# Refining an antibody Fv against the core-binding domain of HI_1572

Target sequence: ITLDELIDKYLKEVTVTKRGKREERIRLLRLSRTPLAAISLQEIGKAHFREWRNQRLKEVSPTTVLRERSSLSALMAKTI

Starting antibody: VH: QVQLQESGPGLVKPSQTLSLTCSFSGFSDPYDYRWMGWIRQPSGKGLEWLAYIYLEGDTEYNPSLKSRLTISKDTSKNQVSLKITSVTAADTAVYFCARLSISPKDYWGQGTLVTVSS VL: DIQMTQSTSSLSASVGDRVTITCRASQRISGYLAWYQQKPGKAVKLLIYYTNKLPSGVPSRFSGSGSGTDYTLTISSLQQEDFATYFCQQFYTTSWTFGQGTKLEIK

Modelled complex:
Amino acid sequence: ITLDELIDKYLKEVTVTKRGKREERIRLLRLSRTPLAAISLQEIGKAHFREWRNQRLKEVSPTTVLRERSSLSALMAKTI
Amino acid sequence: QVQLQESGPGLVKPSQTLSLTCSFSGFSDPYDYRWMGWIRQPSGKGLEWLAYIYLEGDTEYNPSLKSRLTISKDTSKNQVSLKITSVTAADTAVYFCARLSISPKDYWGQGTLVTVSS
Amino acid sequence: DIQMTQSTSSLSASVGDRVTITCRASQRISGYLAWYQQKPGKAVKLLIYYTNKLPSGVPSRFSGSGSGTDYTLTISSLQQEDFATYFCQQFYTTSWTFGQGTKLEIK
């Protein structure tokens, strides 16, 4: 299962009348366009996250990257 | 079955606004079309992405064309639209609507040719 | 912007041939590359993502390889339905760019 498939499952579960989650949904939708999304959860590792962070820092503040990384970490922890 | 169908004017005169509509169907869930986009291909040339729109309404545009592009959606009609202002011959291309993902869930329409000519 | 170059614009081959199509990026893209198949009047199809991953339903005669800046698509035994135009695309950045295409024609 790829990260994109995990994001898809989460968005479908959360979008059933859940309020207060719009900003998190937007962050996850943006994540689904990144190269990370094509990677299998079994293969994804520190190097992939570092590359994503380095590219994302060219576009947004470090605070925004931390929020996005936290959303990603929380999403991935729920699959356990 | 997932289907994406582009609809456009065929011919547009220079300086006018080009309007395109994408109708989509066959998705089992609203989040199956969670971001949709437009890509174009001039004759004999490569593909160029133009714009994306997310289910939540956020948009992203190709920076080189951003000042002339507007993407919008109408969820009640399952449609995504693109407008390009002040067209020139350089905007002559086949225009594709797509549900864009770098994964097995990519879906593209068949494309619609738009010619910009006097 | 990352320029994607397919040095061959047209290639002639016969059914049963082994065909390779190449794509070069203007900088390293870390394997974040996809291949698409396009036939006139038909929807564009994803053939390969992340260098060498095949979506369900794509025939196993299609394969991808490469690293850094240099990538290839291989068709191991060409079939009649494989005559089409093939594009590479980088998704290393959110400003996606595509190669110019390689048209595969029947000889």
């Amino acid at each position: 299962i790829t990260l994109d498939e995990l994001i898809d499952k989460y968005l479908k579960e959360v979008t059933v009348t859940k309020r207060g989650k719009r900003e998190e949904r937007i962050r996850l939708l943006r994540l689904s366009r990144t190269p990370l999304a094509a990677i299998s959860l079994q293969e994804i590792g520190k190097a992939h996250f570092r590359e994503w962070r380095n590219q994302r820092l060219k576009e947004v503040s470090p605070t925004t990257v931390l929020r996005e990384r936290s959303s990603l970490s929380a999403l991935m922890a729920k699959t356990i | 079955q997932v289907q994406l169908q582009e609809s456009g004017p065929g011919l547009v005169k220079p300086s006018q606004t080009l309007s395109l509509t994408c109708s989509f169907s066959g998705f089992s869930d609203p989040y199956d079309y969670r971001w949709m986009g437009w890509i174009r291909q001039p004759s004999g040339k490569g593909l160029e992405w133009l714009a994306y729109i997310y289910l939540e309404g956020d948009t992203e545009y190709n920076p080189s064309l951003k000042s002339r592009l507007t993407i919008s959606k109408d969820t009640s009609k399952n449609q995504v639209s693109l407008k390009i202002t002040s067209v020139t011959a350089a905007d002559t291309a086949v225009y594709f609507c797509a549900r864009l993902s770098i994964s097995p869930k990519d879906y593209w329409g068949q494309g619609t040719l738009v010619t910009v000519s006097s | 912007d990352i320029q994607m170059t397919q040095s061959t614009s047209s290639l002639s081959a016969s059914v049963g041939d082994r065909v390779t199509i190449t794509c070069r990026a203007s900088q390293r893209i870390s394997g974040y590359l996809a291949w698409y198949q396009q036939k006139p009047g038909k929807a564009v199809k994803l053939l390969i993502y992340y260098t060498n991953k095949l979506p369900s339903g794509v025939p196993s005669r299609f394969s991808g390889s490469g690293s850094g800046t240099d990538y290839t698509l291989t068709i191991s035994s060409l079939q009649q339905e494989d005559f089409a135009t093939y594009f590479c695309q980088q998704f290393y950045t959110t400003s996606w760019t595509f190669g110019q295409g390689t048209k595969l024609e029947i000889k």

The target is the core-binding domain of the putative integrase/recombinase HI_1572 from Haemophilus influenzae. Its largely helical site includes acidic residues (Asp4, Asp8, Glu43, Glu51), basic ones (Lys12, Arg25, Arg30, Arg33) and nonpolar ones (Leu11, Leu29, Pro35, Ala38, Ile39).

All structures and binding effects here are a prediction model's estimates, not measurements. Antibody residues are marked VH or VL and numbered sequentially along each chain; unmarked residues belong to the target. Each design is built from and compared with the working design, initially the starting antibody.

## VH p.Asp29Ser + VL p.Lys53Ser + VL p.Phe91Leu

What happens to affinity when these changes are introduced? Predicted affinity holds steady, and they are not kept.

VH Ser29 lies against Lys12, as the aspartate did. VL Ser53 gives up the salt bridge to Glu43, and VL Leu91 only grazes Pro35, where phenylalanine covered Pro35 and Ala38. These VL contacts appear dispensable.

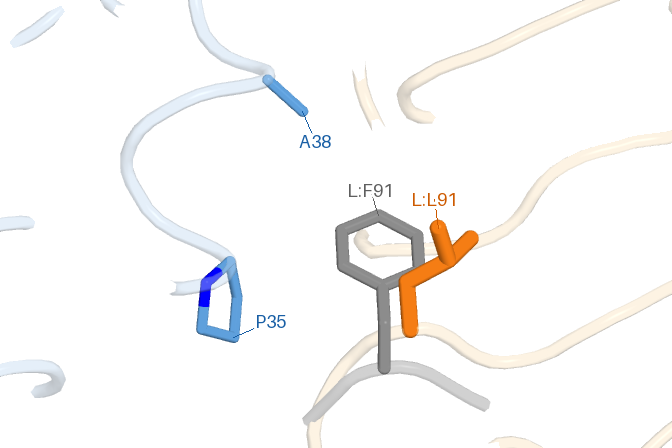
VL p.Phe91Leu beside Pro35 and Ala38, with the old side chain gray, the new one orange and target residues blue. The close-ups each come from a single predicted structure, whose polar contacts are dashed; the text goes by what most predictions agree on, which may be fewer bonds.

## VH p.Asp29Ser + VH p.Tyr33Met + VL p.Asn52Ser

Does this variant outperform the working design? It is predicted to, and it becomes the working design.

VH Ser29 keeps the Lys12 contact, while VH 33 and VL 52 have no steady contact before or after. Elsewhere, VH Asp58 gains a salt bridge to Arg33 and VH Glu56 loses one to Arg22. The contacts do not readily explain the gain.

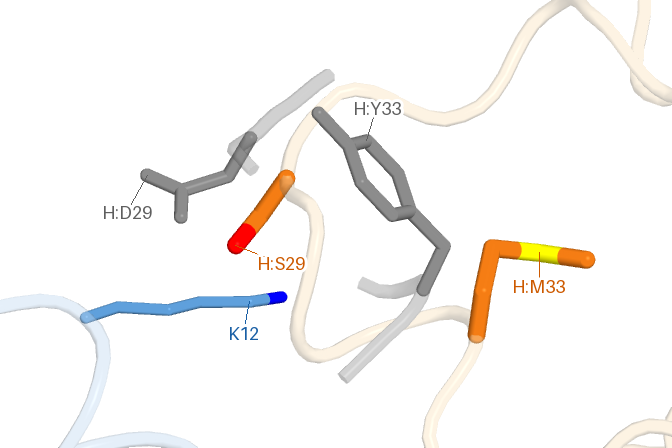
VH p.Asp29Ser + VH p.Tyr33Met, shown with Lys12.

## VH p.Ile102Tyr + VL p.Ser30Gly

Is the antibody a worse binder after these changes? No, it is predicted to bind about the same, and neither is adopted.

In CDR-H3, VH Tyr102 adds Arg33 and Ala37 to isoleucine's contacts with Thr34, Pro35 and Ala38. VL Gly30 loses serine's hydrogen bond to Glu51. The effects may cancel, or both may be small.

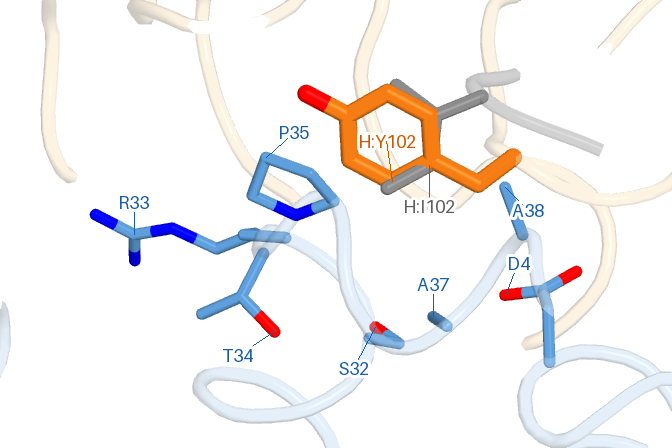
VH p.Ile102Tyr beside Arg33, Thr34, Pro35, Ala37 and Ala38.

## VH p.Tyr31Leu + VH p.Arg34Tyr + VL p.Phe91Leu

In which direction do these changes shift affinity? Sharply downward, by prediction, so they are discarded.

The new complex cannot be placed reliably. Previously, VH Tyr31 lay against Leu11, Lys12 and Leu29, and VH Arg34 formed salt bridges with Asp4 and Asp8, which neutral tyrosine cannot do. Since VL Leu91 was tolerated earlier, the CDR-H1 changes are the likelier cause.

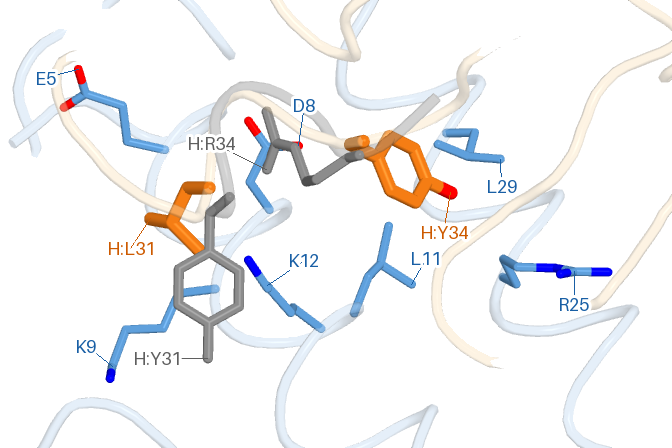
VH p.Tyr31Leu + VH p.Arg34Tyr near Asp8, Leu11, Lys12 and Leu29, with the old binder laid onto the new pose.

## VH p.Glu60Asp + VH p.Ile102Gln + VH p.Ser103Ala

Is this variant a stronger binder than the working design? Yes, it is predicted to be stronger, and all three changes carry forward.

VH Gln102 stays against Thr34 and Ala38 and adds a hydrogen bond to the Arg33 backbone, which isoleucine's side chain cannot make. VH Ala103 still touches Asp4 but loses serine's hydrogen bond, and VH 60 has no steady contact either way. The glutamine may help, but its effect is not isolated.

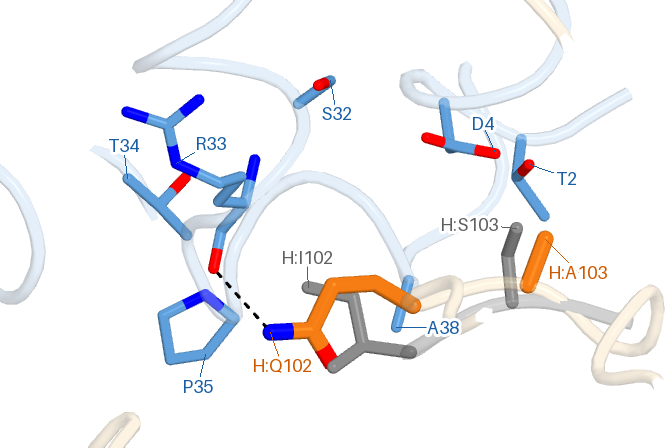
VH p.Ile102Gln + VH p.Ser103Ala beside Asp4, Arg33, Thr34 and Ala38.

## VH p.Gln102Ile + VH p.Asp106Arg + VL p.Ser30Gly

What do these changes do to affinity? Computed affinity stays level, so the working design stands.

VH Ile102 covers the same residues as glutamine without the backbone hydrogen bond, suggesting that this bond alone does not explain the previous gain. VH 106 remains off the interface, and VL Gly30 loses only a faint contact with Glu51.

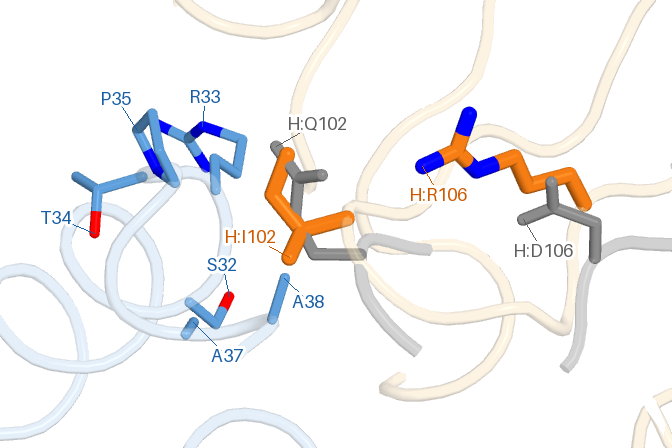
VH p.Gln102Ile + VH p.Asp106Arg, shown with Arg33, Thr34, Ala37 and Ala38.

## VH p.Pro30Glu + VH p.Asp106Arg

Is it fair to say this variant outperforms the working design? Yes, though the predicted gain is slight; both changes are kept.

VH Glu30 brushes Arg25, with which proline had no steady contact, and neighboring VH Tyr31 now rests against that arginine too. VH Arg106 makes no steady contact. Charge attraction or a freer CDR-H1 backbone could contribute.

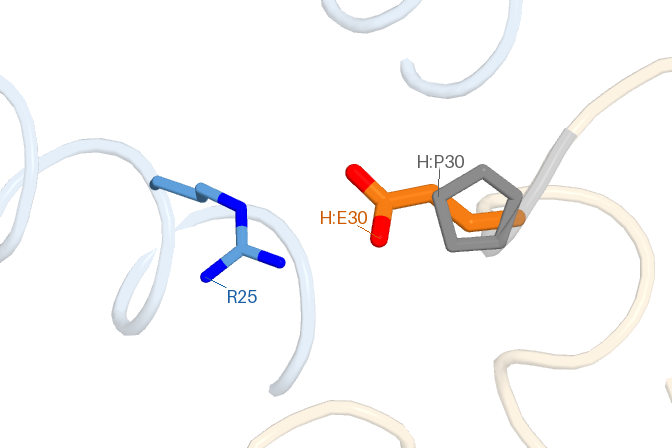
VH p.Pro30Glu beside Arg25.

## VH p.Gln102Met + VH p.Ala103Ser

Does binding suffer after these changes? No, modelled binding is about the same, and they are set aside.

VH Met102 keeps glutamine's footprint but loses its hydrogen bonds to the backbone of Arg33 and Thr34. VH Ser103 regains a hydrogen bond to Asp4, which may offset that loss.

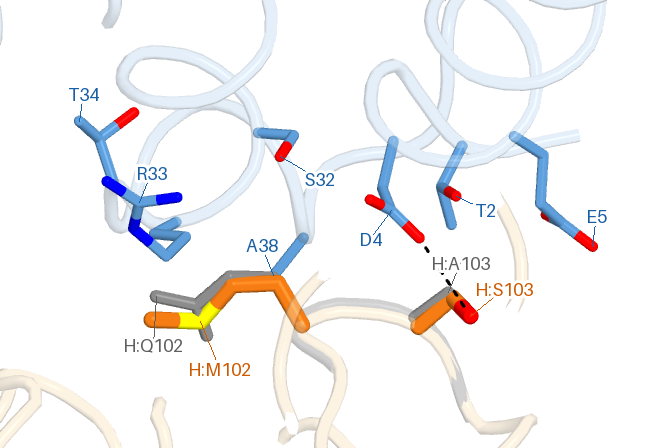
VH p.Gln102Met + VH p.Ala103Ser beside Asp4, Glu5, Arg33 and Thr34.

## VH p.Trp35Arg + VH p.Gln102Met + VL p.Phe91Gln

Which way does affinity move with these changes? It is expected to drop, so they are rejected.

VH Trp35 lay against Arg33; its replacement finds no steady partner, perhaps because like charges repel. VL Gln91 only skims the nonpolar Pro35 and Ala38. VH Met102 was just tolerated, so suspicion falls on the lost aromatic side chains.

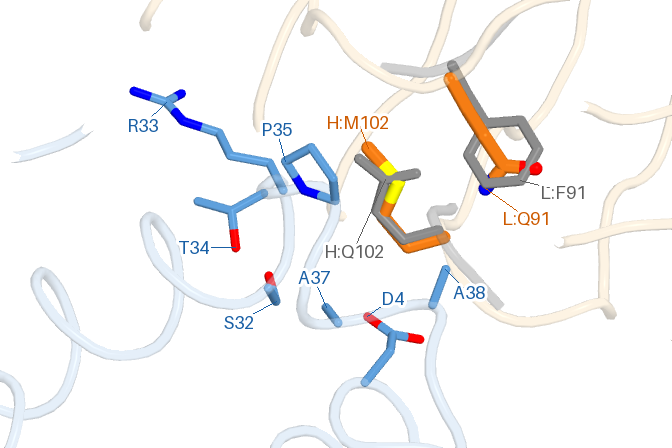
VH p.Gln102Met + VL p.Phe91Gln beside Arg33, Thr34, Pro35 and Ala38.

## VH p.Trp35Glu + VH p.Tyr54Glu + VH p.Gln102Met

Is this design the stronger binder? No, it is predicted to be slightly weaker and is not kept.

Both aromatic side chains rested against Arg33, and neither glutamate pairs with it. VH Glu35 hydrogen-bonds to Ser32 but sits near the like-charged Asp4, while VH Glu54 touches Leu29. VH Met102 again lacks the backbone bonds. The new contacts may partly compensate for the lost rings.

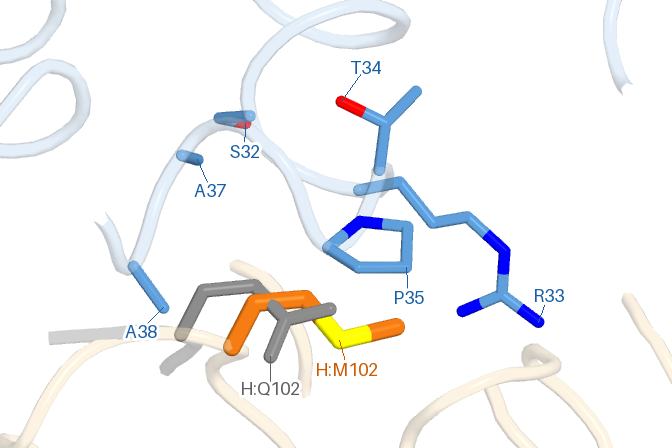
VH p.Gln102Met beside Arg33, Thr34 and Pro35.

## VH p.Ser29Asp + VH p.Tyr31Met + VH p.Leu55Val

How does affinity respond to these changes? It is predicted to hold steady, leaving the working design in place.

VH Met31 keeps tyrosine's contacts with Leu11 and Lys12 but not Arg25 or Leu29, so a ring seems optional here. VH Asp29 still meets Lys12, and the shorter VH Val55 still reaches Leu29.

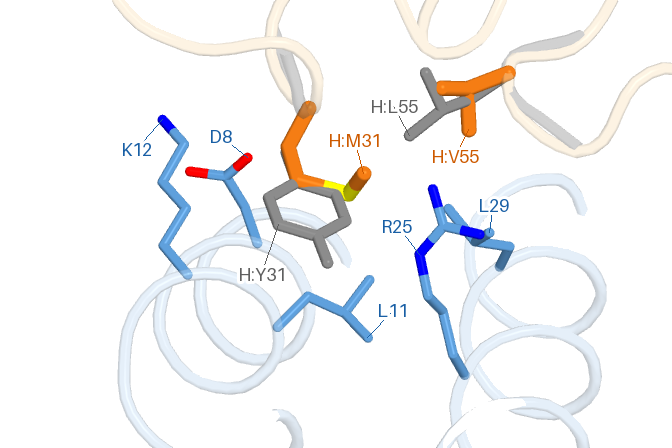
VH p.Tyr31Met + VH p.Leu55Val beside Leu11, Lys12, Arg25 and Leu29.

## VH p.Asp32Trp + VH p.Arg34Tyr + VH p.Trp35Asp

Does this variant surpass the working design? No, its predicted binding is far worse, and it is discarded.

No dependable arrangement of the complex emerges. The changes remove the VH Asp32 salt bridge to Lys12, the VH Arg34 bridges to Asp4 and Asp8, and the VH Trp35 contact with Arg33. CDR-H1 probably no longer matches the charges it faces.

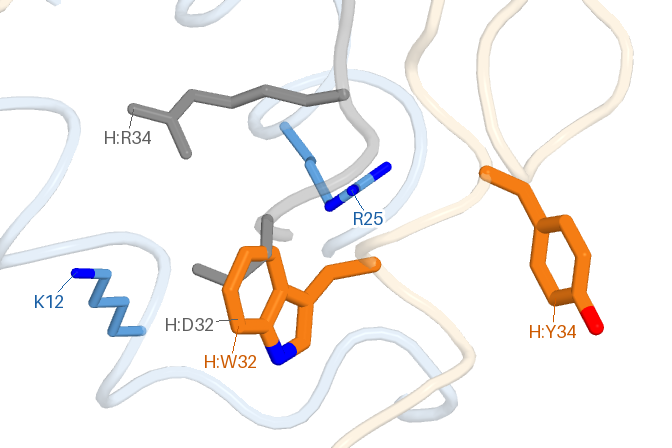
VH p.Asp32Trp + VH p.Arg34Tyr near Lys12 and Arg25, with the old binder laid onto the new pose.

## VH p.Ser29Tyr + VL p.Lys53Arg + VL p.Tyr92His

Is this a worse binder than the working design? Yes, it is predicted to bind worse, and the changes are dropped.

VH Tyr29 loses serine's contact with Lys12, possibly through its bulk. VL His92 keeps tyrosine's hydrogen bond to Glu51 but not the one to Gln55. VL Arg53 preserves the Glu43 salt bridge, making it the least likely cause.

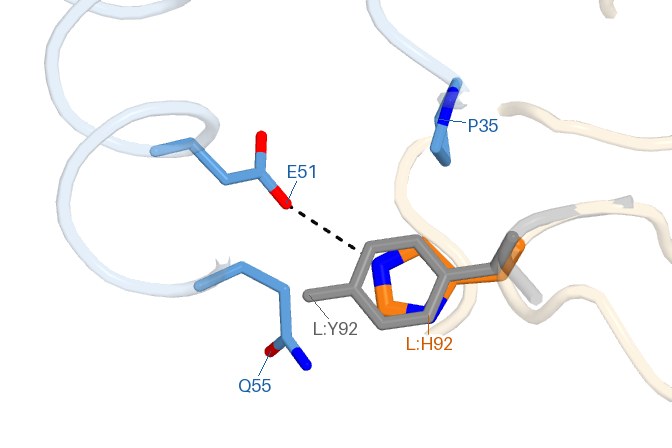
VL p.Tyr92His beside Pro35, Glu51 and Gln55.

## VH p.Ser29Glu + VH p.Arg34Phe + VH p.Tyr54Glu

Where do these changes send affinity? Steeply downward in the prediction; none is kept.

VH Phe34 makes no steady contact where arginine held Asp4 and Asp8, and the antibody shifts on the target. VH Glu29 only grazes Lys12. VH Glu54 forms a salt bridge with Arg33, apparently too little to compensate.

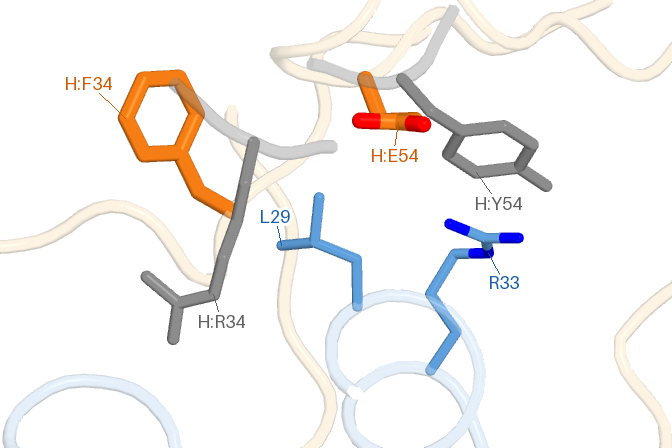
VH p.Arg34Phe + VH p.Tyr54Glu near Leu29 and Arg33, with the old binder laid onto the new pose.

## VH p.Ser29Asp + VH p.Gln102Ile + VH p.Ala103Ser

Does this variant bind more strongly? No, it is computed to be equivalent, so the working design stays.

VH Asp29 forms a salt bridge with Lys12 and VH Ser103 hydrogen-bonds to Asp4, while VH Ile102 forfeits glutamine's backbone bonds. All three restore starting residues, which cautions against crediting earlier gains to any one of these positions.

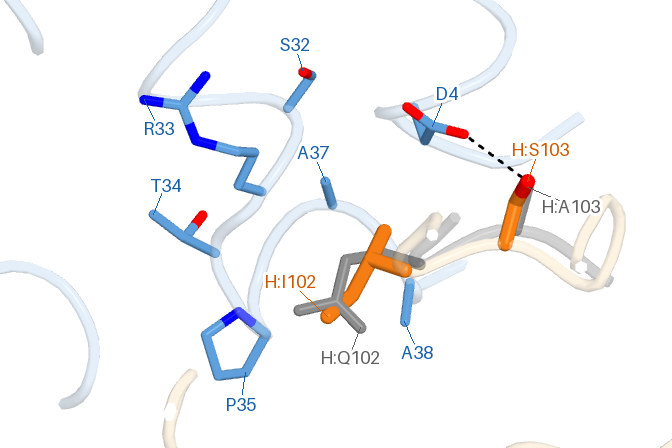
VH p.Gln102Ile + VH p.Ala103Ser beside Asp4, Thr34, Pro35 and Ala38.

## VH p.Leu55Asp + VL p.Tyr92Gln

What becomes of affinity with this pair? Predicted affinity falls, and the pair is rejected.

VH Asp55 gains a salt bridge to Arg25 but puts a charge against Leu29, formerly met by leucine. VL Gln92 loses the hydrogen bonds to Glu51 and Gln55 and merely brushes Pro35. Either change could be responsible, though both replacements of VL Tyr92 accompany a decline.

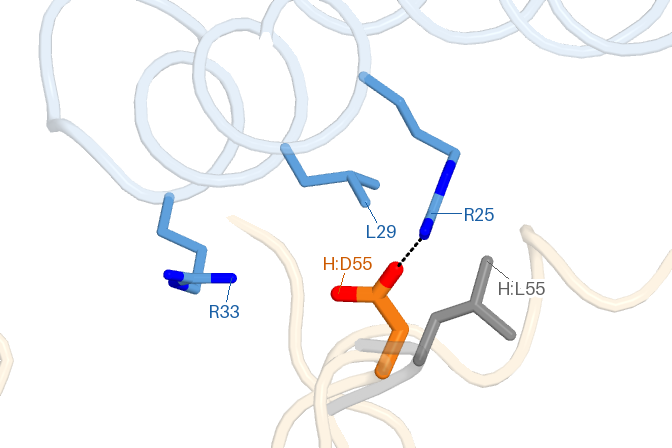
VH p.Leu55Asp beside Arg25, Leu29 and Arg33.

## VH p.Glu30Pro + VH p.Met33Leu + VH p.Ala103Ser

Can this variant be said to outperform the working design? No, predicted binding is on par, and it is not adopted.

VH Pro30 gives up a faint contact with Arg25, VH 33 stays off the interface, and VH Ser103 adds its hydrogen bond to Asp4. Any benefit from VH Glu30 seems small or easily replaced.

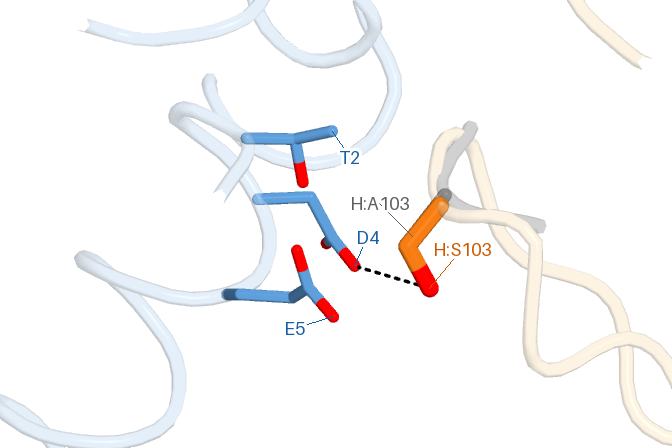
VH p.Ala103Ser beside Thr2, Asp4 and Glu5.

## VH p.Gln102Met + VL p.Lys53Ser + VL p.Phe91Leu

Do these changes leave a worse binder? No, binding is expected to be about the same; the working design is retained.

VH Met102 lies along Arg33, Thr34, Pro35, Ala37 and Ala38 without glutamine's hydrogen bonds. VL Ser53 drops the Glu43 salt bridge, and VL Leu91 trades Ala38 for a light touch on Pro35. These VL substitutions again look tolerable.

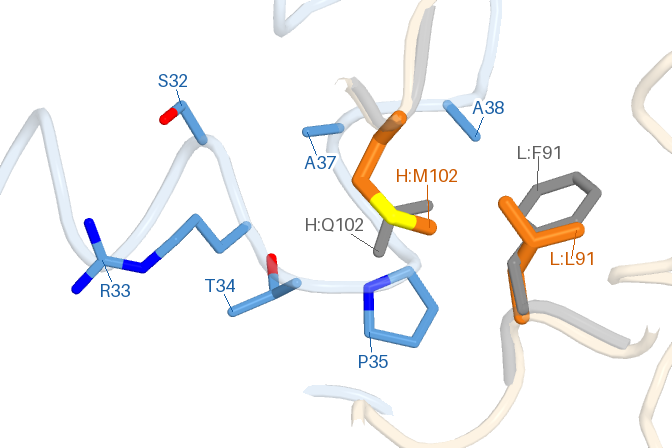
VH p.Gln102Met + VL p.Phe91Leu beside Arg33, Thr34, Pro35 and Ala38.

## VH p.Glu30Pro + VH p.Arg34Tyr + VH p.Tyr54Asp

In which direction does this combination move affinity? Far downward, by prediction, and it is discarded.

VH Tyr34 hydrogen-bonds to Asp4 and touches Asp8, Leu11 and Leu29, but arginine's salt bridges are gone. VH Asp54 replaces a ring contact with a salt bridge to Arg33, and VH Pro30 was just tolerated. Filling the space at VH 34 seems no substitute for positive charge, although losing VH Tyr54 may contribute.

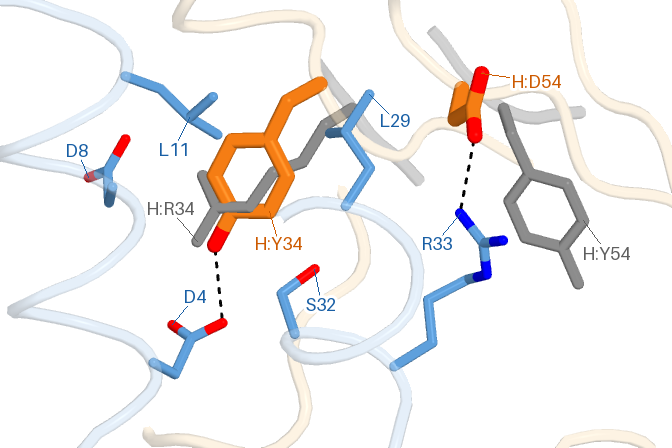
VH p.Arg34Tyr + VH p.Tyr54Asp beside Asp4, Asp8, Leu11, Leu29 and Arg33.

## The best design and what the target favors

The best design carries VH p.Asp29Ser + VH p.Pro30Glu + VH p.Tyr33Met + VH p.Glu60Asp + VH p.Ile102Gln + VH p.Ser103Ala + VH p.Asp106Arg + VL p.Asn52Ser. It is predicted to bind far better than the starting antibody, with moderate confidence in the modelled interface.

Its sequence: VH: QVQLQESGPGLVKPSQTLSLTCSFSGFSSEYDMRWMGWIRQPSGKGLEWLAYIYLEGDTDYNPSLKSRLTISKDTSKNQVSLKITSVTAADTAVYFCARLSQAPKRYWGQGTLVTVSS VL: DIQMTQSTSSLSASVGDRVTITCRASQRISGYLAWYQQKPGKAVKLLIYYTSKLPSGVPSRFSGSGSGTDYTLTISSLQQEDFATYFCQQFYTTSWTFGQGTKLEIK

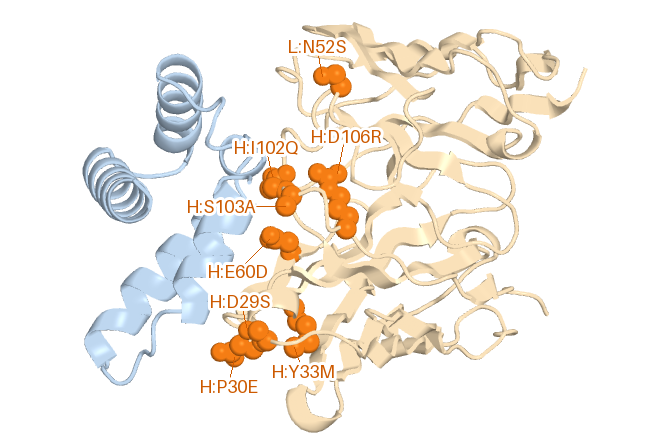
The whole final complex, with the target pale blue, the binder pale orange and side chains that differ from the start as orange spheres.

Above all, the predictions favor arginine at VH 34, paired with Asp4 and Asp8. Every design with an aromatic residue there fares far worse, though each also carries other changes. In the best design, acidic VH Asp32, VH Glu56 and VH Asp58 extend the charge match to Lys12, Arg33 and Arg30, respectively.

More tentatively, the predictions favor aromatic VH Trp35 and VH Tyr54 against Arg33, VL Tyr92 reaching Glu51 and Gln55, tyrosine or methionine at VH 31 against Leu11, and a nonpolar VH 55 against Leu29. Serine or aspartate suits VH 29, and alanine or serine suits VH 103. VH 102 accepts glutamine, isoleucine, methionine or tyrosine over Thr34 and Ala38, and the VL Lys53 salt bridge appears optional.

The predictions argue against removing the charge at VH 34, or trading the aromatic and nonpolar contacts at VH 35, VH 54, VH 55 and VL 92 for charged or polar side chains, even when a new salt bridge forms.